Target, a thioredoxin family protein from the Terrabacteria group: MRTPDIELLWWAGCPSTDRAQAELEQALGDVGLSNARVRRTEIDTDDEASSRGFLGSPTILVDGVDVASPSPEGDVGLSCRVYRRRDGRISPTPDPDDMREALQRAARAREEDGR

Starting nanobody: EVQLLESGGGEVQPGGSLRLSCAASGFTISDFYMSWYRQAPGKQREWVSTIQTFGSTKYAESVKGRFTISRDNAKNTLYLQMSSLRAEDTAVYYCAATNEELLILLLSRGGSPAYWGQGTLVTVKP

In silico complex, binder last:
Amino acid sequence: MRTPDIELLWWAGCPSTDRAQAELEQALGDVGLSNARVRRTEIDTDDEASSRGFLGSPTILVDGVDVASPSPEGDVGLSCRVYRRRDGRISPTPDPDDMREALQRAARAREEDGR
Amino acid sequence: EVQLLESGGGEVQPGGSLRLSCAASGFTISDFYMSWYRQAPGKQREWVSTIQTFGSTKYAESVKGRFTISRDNAKNTLYLQMSSLRAEDTAVYYCAATNEELLILLLSRGGSPAYWGQGTLVTVKP
């Protein structure tokens, strides 16, 4: 079984990277992708943030697609990212259901491609 | 109540050195990501350096090799040792504190994701 490309973008000034990784690993287990590897990519310059469109730390990409809908207020930069979870709460990490659905979409897309 | 009080700013010649201090009260600095930021006249505030809870240090590229962040946990004080100072280092320097619990609390109230000090001015003379 081929696994999605999973990337965790982070910035050293924001304290939520390990929580995001742990929650992402739980989501991987929940959808049967426990063997998938998470790549951690540090963003530490304004130029890197601009070139990646980095909306703040942490950001989770599955096959290059952000697991969460961009906030209308989101700015590219070296900052802490703000997520609104499905229950309306503000969180430093994405909603687990958004992560699970992104992973499932990526797995279905790979199945369709015959890979 | 949380307070961050910066000190140690002043005028310095190019190539000179200064040590900035940030005395913290209302929390234990070793439980927090402690950071320095700076704001030059007419520019946006920019990140300078962070010391993380376990003591790992990170620096903006523009200050690597010239600035050293450190802390004295017994005095509950954050430091920035600045050396090889240049005109472009002229700015108001701010101390900031955050951790995961504080980030959530402040964002829930619609505020900044960190506590901030009042700043201390560093001027590098021509």
């Amino acid at each position: 079984m081929r696994t999605p490309d999973i990337e965790l973008l982070w910035w050293a000034g924001c304290p939520s990277t390990d929580r995001a990784q742990a929650e992402l690993e739980q989501a991987l287990g929940d959808v049967g992708l426990s063997n998938a590897r998470v790549r951690r990519t540090e963003i530490d310059t304004d130029d890197e943030a601009s070139s990646r469109g980095f909306l703040g730390s942490p950001t989770i990409l599955v096959d290059g697609v952000d697991v969460a809908s961009p906030s209308p207020e989101g700015d590219v930069g070296l900052s802490c990212r703000v997520y609104r979870r499905r229950d309306g709460r503000i969180s430093p990490t994405p909603d687990p259901d958004d992560m699970r659905e992104a992973l499932q979409r990526a797995a279905r897309a790979r199945e369709e491609d015959g890979r | 109540e949380v307070q961050l009080l910066e000190s140690g700013g002043g005028e310095v010649q190019p190539g000179g050195s200064l040590r900035l201090s940030c005395a913290a009260s209302g929390f234990t600095i070793s439980d927090f990501y402690m950071s320095w930021y700076r704001q030059a006249p007419g520019k946006q505030r920019e990140w300078v350096s962070t010391i993380q809870t376990f003591g790992s240090t990170k620096y903006a590229e523009s200050v690597k090799g010239r600035f050293t962040i450190s802390r004295d946990n017994a005095k509950n004080t954050l430091y920035l040792q600045m050396s090889s100072l240049r005109a472009e280092d002229t700015a108001v320097y701010y101390c900031a504190a955050t951790n995961e619990e504080l980030l959530i609390l402040l964002l829930s109230r619609g505020g900044s994701p960190a506590y901030w000090g009042q700043g201390t001015l560093v001027t590098v003379k021509p």

The site lay mainly on target loops, spanning W11 to S16 and the largely nonpolar C80, V82 and P92, with charges supplied by R19 on a helix and E42 on a strand. All structures and binding outcomes were computed predictions, not measurements. Numbering is sequential along each chain and follows no antibody scheme. Each design altered the nanobody and was compared with the baseline, the best design up to that point.

The first design changed L to A at position 107, in CDR3, where leucine rested against target V82. It scored above the starting nanobody and became the baseline. A107 still touched V82, while binder Y37 met target W11 and binder E100 hydrogen-bonded to target S16. The smaller side chain may have let the interface settle differently, although binder T98 drew away from target P15 and binder E46 approached the like-charged target D46.

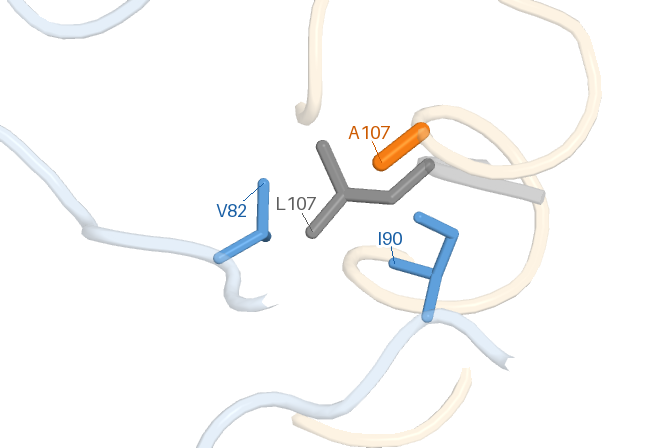
L to A at position 107 beside target V82 and I90, with the old side chain gray, the new one orange and target residues blue. Throughout, dashed lines are the polar contacts of just the one model drawn; the text goes by what most predictions agree on, which may be fewer bonds.

Next came I to Y at position 104, a CDR3 residue lying against target P92. The substitution was predicted to be deleterious and was dropped. Tyrosine contacted target I90 instead, suggesting that the compact aliphatic side chain fitted the proline better.

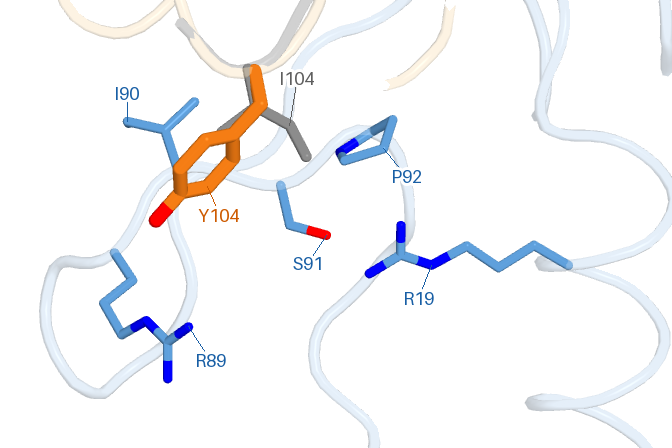
I to Y at position 104, with target R19, I90 and P92.

Two CDR3 substitutions were combined: T to M at position 98 and L to F at position 103. Threonine had only grazed target G13, P15 and C80, while leucine contacted target C80 and V82. The pair was predicted to be neutral, and the baseline stood. M98 packed against P15 and C80, and F103 extended to target P92, so added contact alone brought no evident gain.

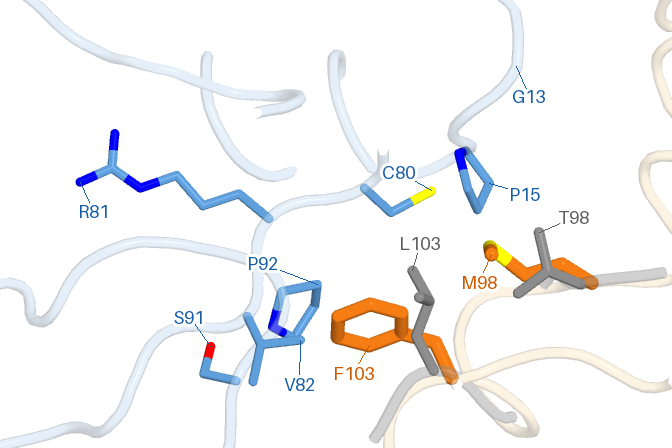
T to M at position 98 and L to F at position 103, with target P15, C80, V82 and P92.

E to M at position 100 replaced a CDR3 glutamate that formed a salt bridge with target R19, hydrogen-bonded to target S16 and touched target P92. This design scored below the baseline and was set aside. Methionine lay against the same residues without the polar bonds, whose loss probably explained the decline.

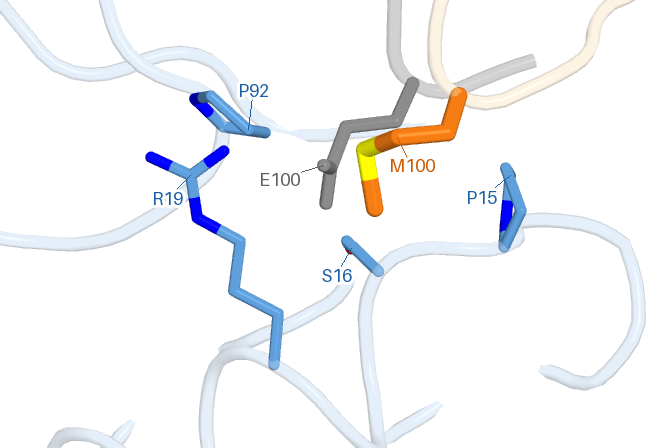
E to M at position 100, with target S16, R19 and P92.

In CDR1, Y to Q at position 33 replaced a ring that covered target G13, C14 and P15. It was predicted to be strongly deleterious and was not kept. Glutamine hydrogen-bonded to the backbone of target A12 and G13 and still touched C14, but left P15. The new bonds apparently could not replace a broad aromatic face on this loop.

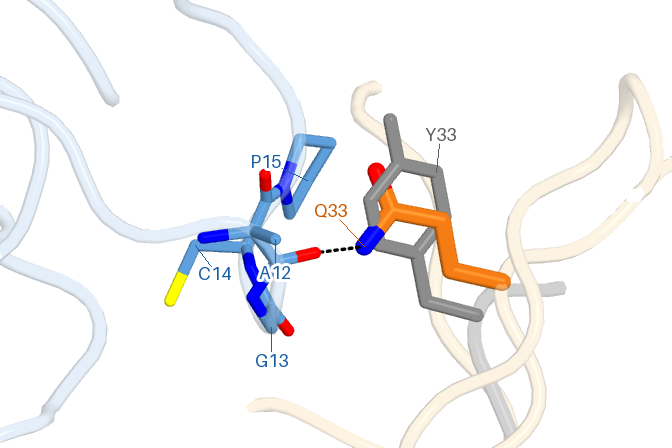
Y to Q at position 33, with target A12 through P15.

A CDR2 design paired T to V at position 50 with S to Y at position 56. Threonine had touched target G13, whereas serine made no consistent contact. The design scored above the baseline, and both substitutions were carried forward. V50 contacted target A12 as well as G13, Y56 found no stable partner, and binder K58 gained a salt bridge with target D44. Exchanging a hydroxyl for a methyl may have suited the small alanine and glycine, but neither substitution was tested alone.

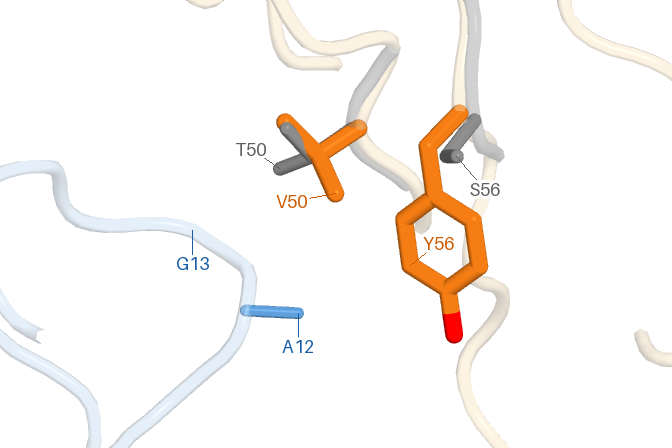
T to V at position 50 and S to Y at position 56, with target A12 and G13.

T to D at position 98 was then combined with N to D at position 99. Both original residues brushed target P15, and the threonine also skimmed target G13 and C80. The result fell far below the baseline and was discarded. No reliable bound arrangement emerged, so contacts could not explain it. Adjacent negative charges may have been costly near a nonpolar surface, or may have distorted CDR3.

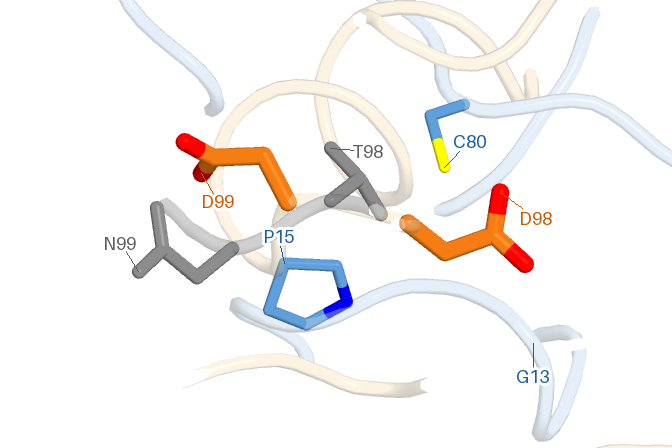
T to D at position 98 and N to D at position 99, overlaid on the baseline's pose beside target G13, P15 and C80.

Another design joined Y to W at position 33 with L to I at position 103. The tyrosine had lain over target G13 through P15, and the leucine against target C80 and V82. Predicted to be deleterious, the pair was not retained. W33 added contact with target A12, I103 exchanged V82 for P15, and binder E100 lost target P92. This design alone could not assign the cost to either substitution.

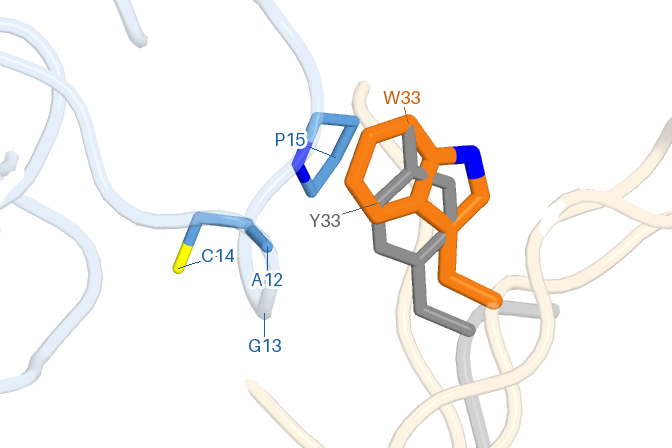
Y to W at position 33 in the paired design, with target A12 through P15.

Y to W at position 33 was also tested alone, again replacing the ring over target G13 through P15. It scored below the baseline, so tyrosine stayed. Tryptophan kept those contacts and reached target A12, leaving no lost contact to blame. Taken with the glutamine result, this suggested a preference for a ring of tyrosine's size and shape.

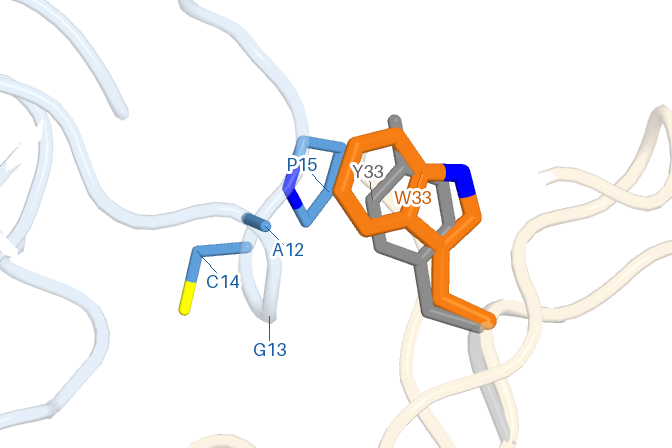
Y to W at position 33, with target A12, G13, C14 and P15.

E to Y at position 100 replaced the glutamate that engaged target P15, S16, R19 and P92. The prediction was deleterious, and the baseline was unchanged. Tyrosine packed against S16, R19 and P92 and hydrogen-bonded to R19, but an uncharged partner seemed to serve the arginine less well than a carboxylate.

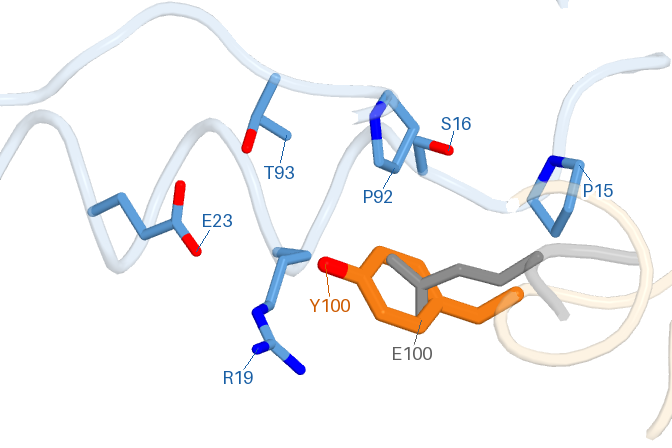
E to Y at position 100, with target P15, S16, R19 and P92.

Further along CDR3, P to L at position 113 altered a residue that scarcely reached target C80. This substitution was predicted to be beneficial and entered the baseline. Leucine settled against target C80 and V82, while binder L103 gave up V82. The longer side chain probably covered this nonpolar patch better, although removing proline could also have relaxed the backbone.

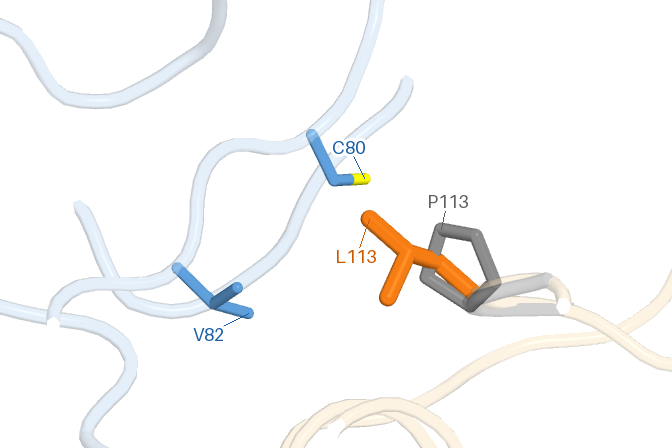
P to L at position 113, with target C80 and V82.

Y to W at position 33 was next paired with V to T at position 50. Tyrosine had contacted target G13 through P15, and valine target A12 and G13. The design scored below the baseline and was dropped. W33 preserved the ring's contacts, but T50 lost A12 and binder K58 no longer packed against target D44. Because tryptophan alone had already scored lower, the contribution of threonine remained uncertain.

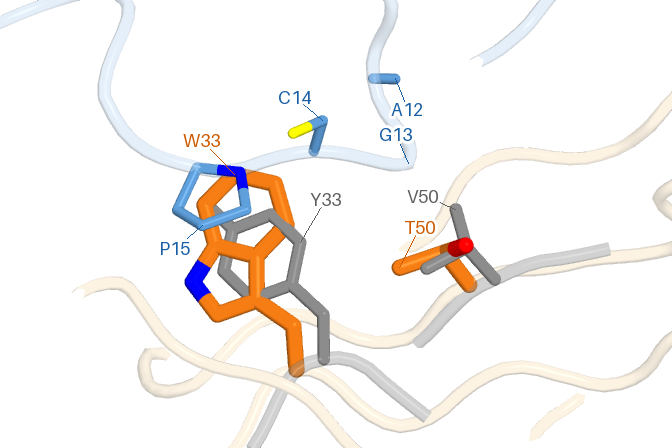
Y to W at position 33 and V to T at position 50, with target A12 through P15.

Q to F at position 52 replaced a CDR2 glutamine hydrogen-bonded to the backbone of target A12. It scored far below the baseline, and glutamine was retained. Phenylalanine touched A12 but could not make that bond, and may have left a polar backbone group covered and unpaired.

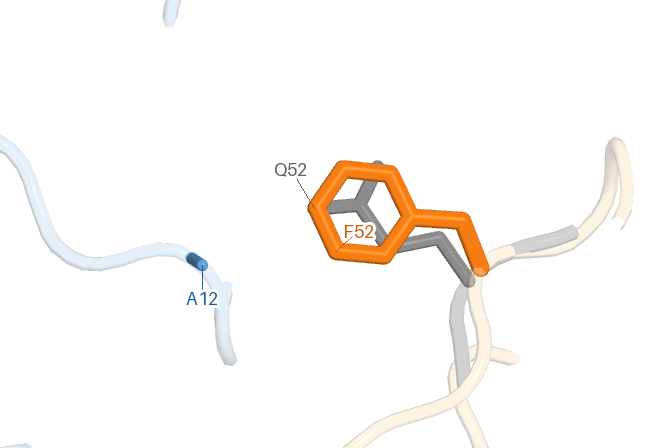
Q to F at position 52, with target A12.

L to I at position 103 was examined alone, with leucine now resting on target P15 and C80. The predicted effect was neutral, so leucine remained. Isoleucine made the same contacts, consistent with a position tolerant of different hydrophobic shapes.

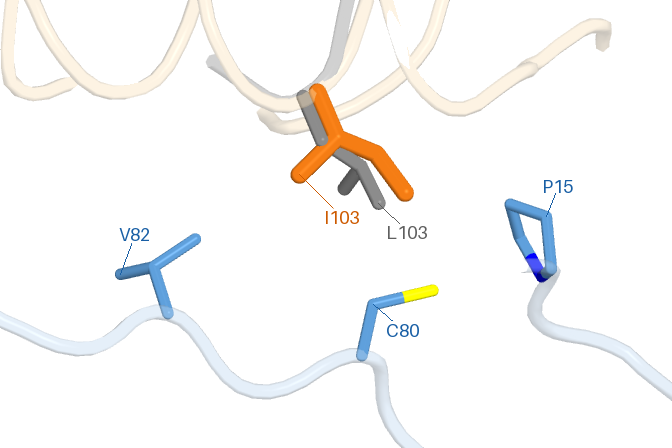
L to I at position 103, with target P15, C80 and V82.

E to W at position 100 was combined with S to Y at position 108. Glutamate had paired with target R19 and touched target P92, while serine lay at the edge of target I90. The combination was predicted to be deleterious and was not adopted. W100 spread over target S16, R19, P92 and T93 without a salt bridge, and Y108 stayed peripheral. Loss of the charge would fit the other results at position 100, though the substitutions were not separated.

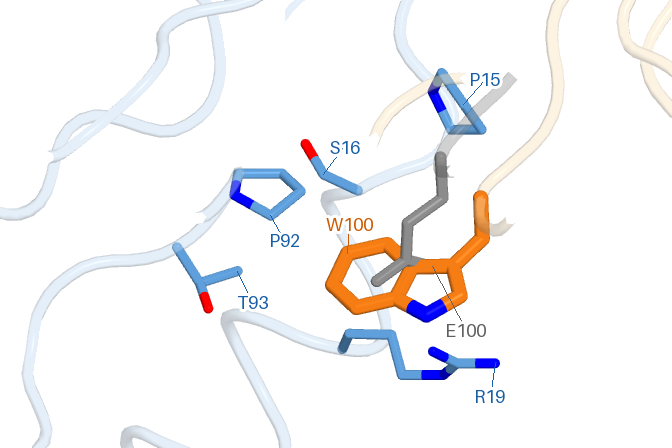
E to W at position 100, with target S16, R19, P92 and T93.

The best design carried L to A at position 107, T to V at position 50, S to Y at position 56 and P to L at position 113. It scored far above the starting nanobody, and its interface was modelled with confidence.

Final nanobody: EVQLLESGGGEVQPGGSLRLSCAASGFTISDFYMSWYRQAPGKQREWVSVIQTFGYTKYAESVKGRFTISRDNAKNTLYLQMSSLRAEDTAVYYCAATNEELLILLASRGGSLAYWGQGTLVTVKP

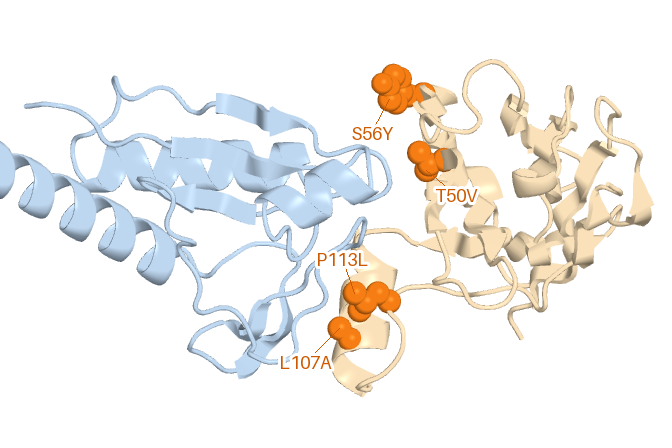
The final complex, with the target pale blue, the binder pale orange and side chains differing from the start shown as orange spheres.

Overall, the predictions favored a binder that met the target's A12 to P15 loop with tyrosine at position 33 and a hydrogen-bonding glutamine at 52. Valine at 50 was favored together with tyrosine at 56. Glutamate at 100, opposite target R19, was preferred to each uncharged replacement tried. Binder W47 on target W11 and L78, and binder K58 opposite target E42 and D44, also formed part of the modelled interface but were never varied. For the target's C80, V82 and P92 surface, the predictions favored aliphatic side chains: isoleucine at 104, a small alanine at 107 and leucine at 113, with either leucine or isoleucine at 103. They disfavored paired aspartates at 98 and 99, glutamine or tryptophan at 33, tyrosine at 104, and trading the polar bonds at 52 or 100 for hydrophobic bulk.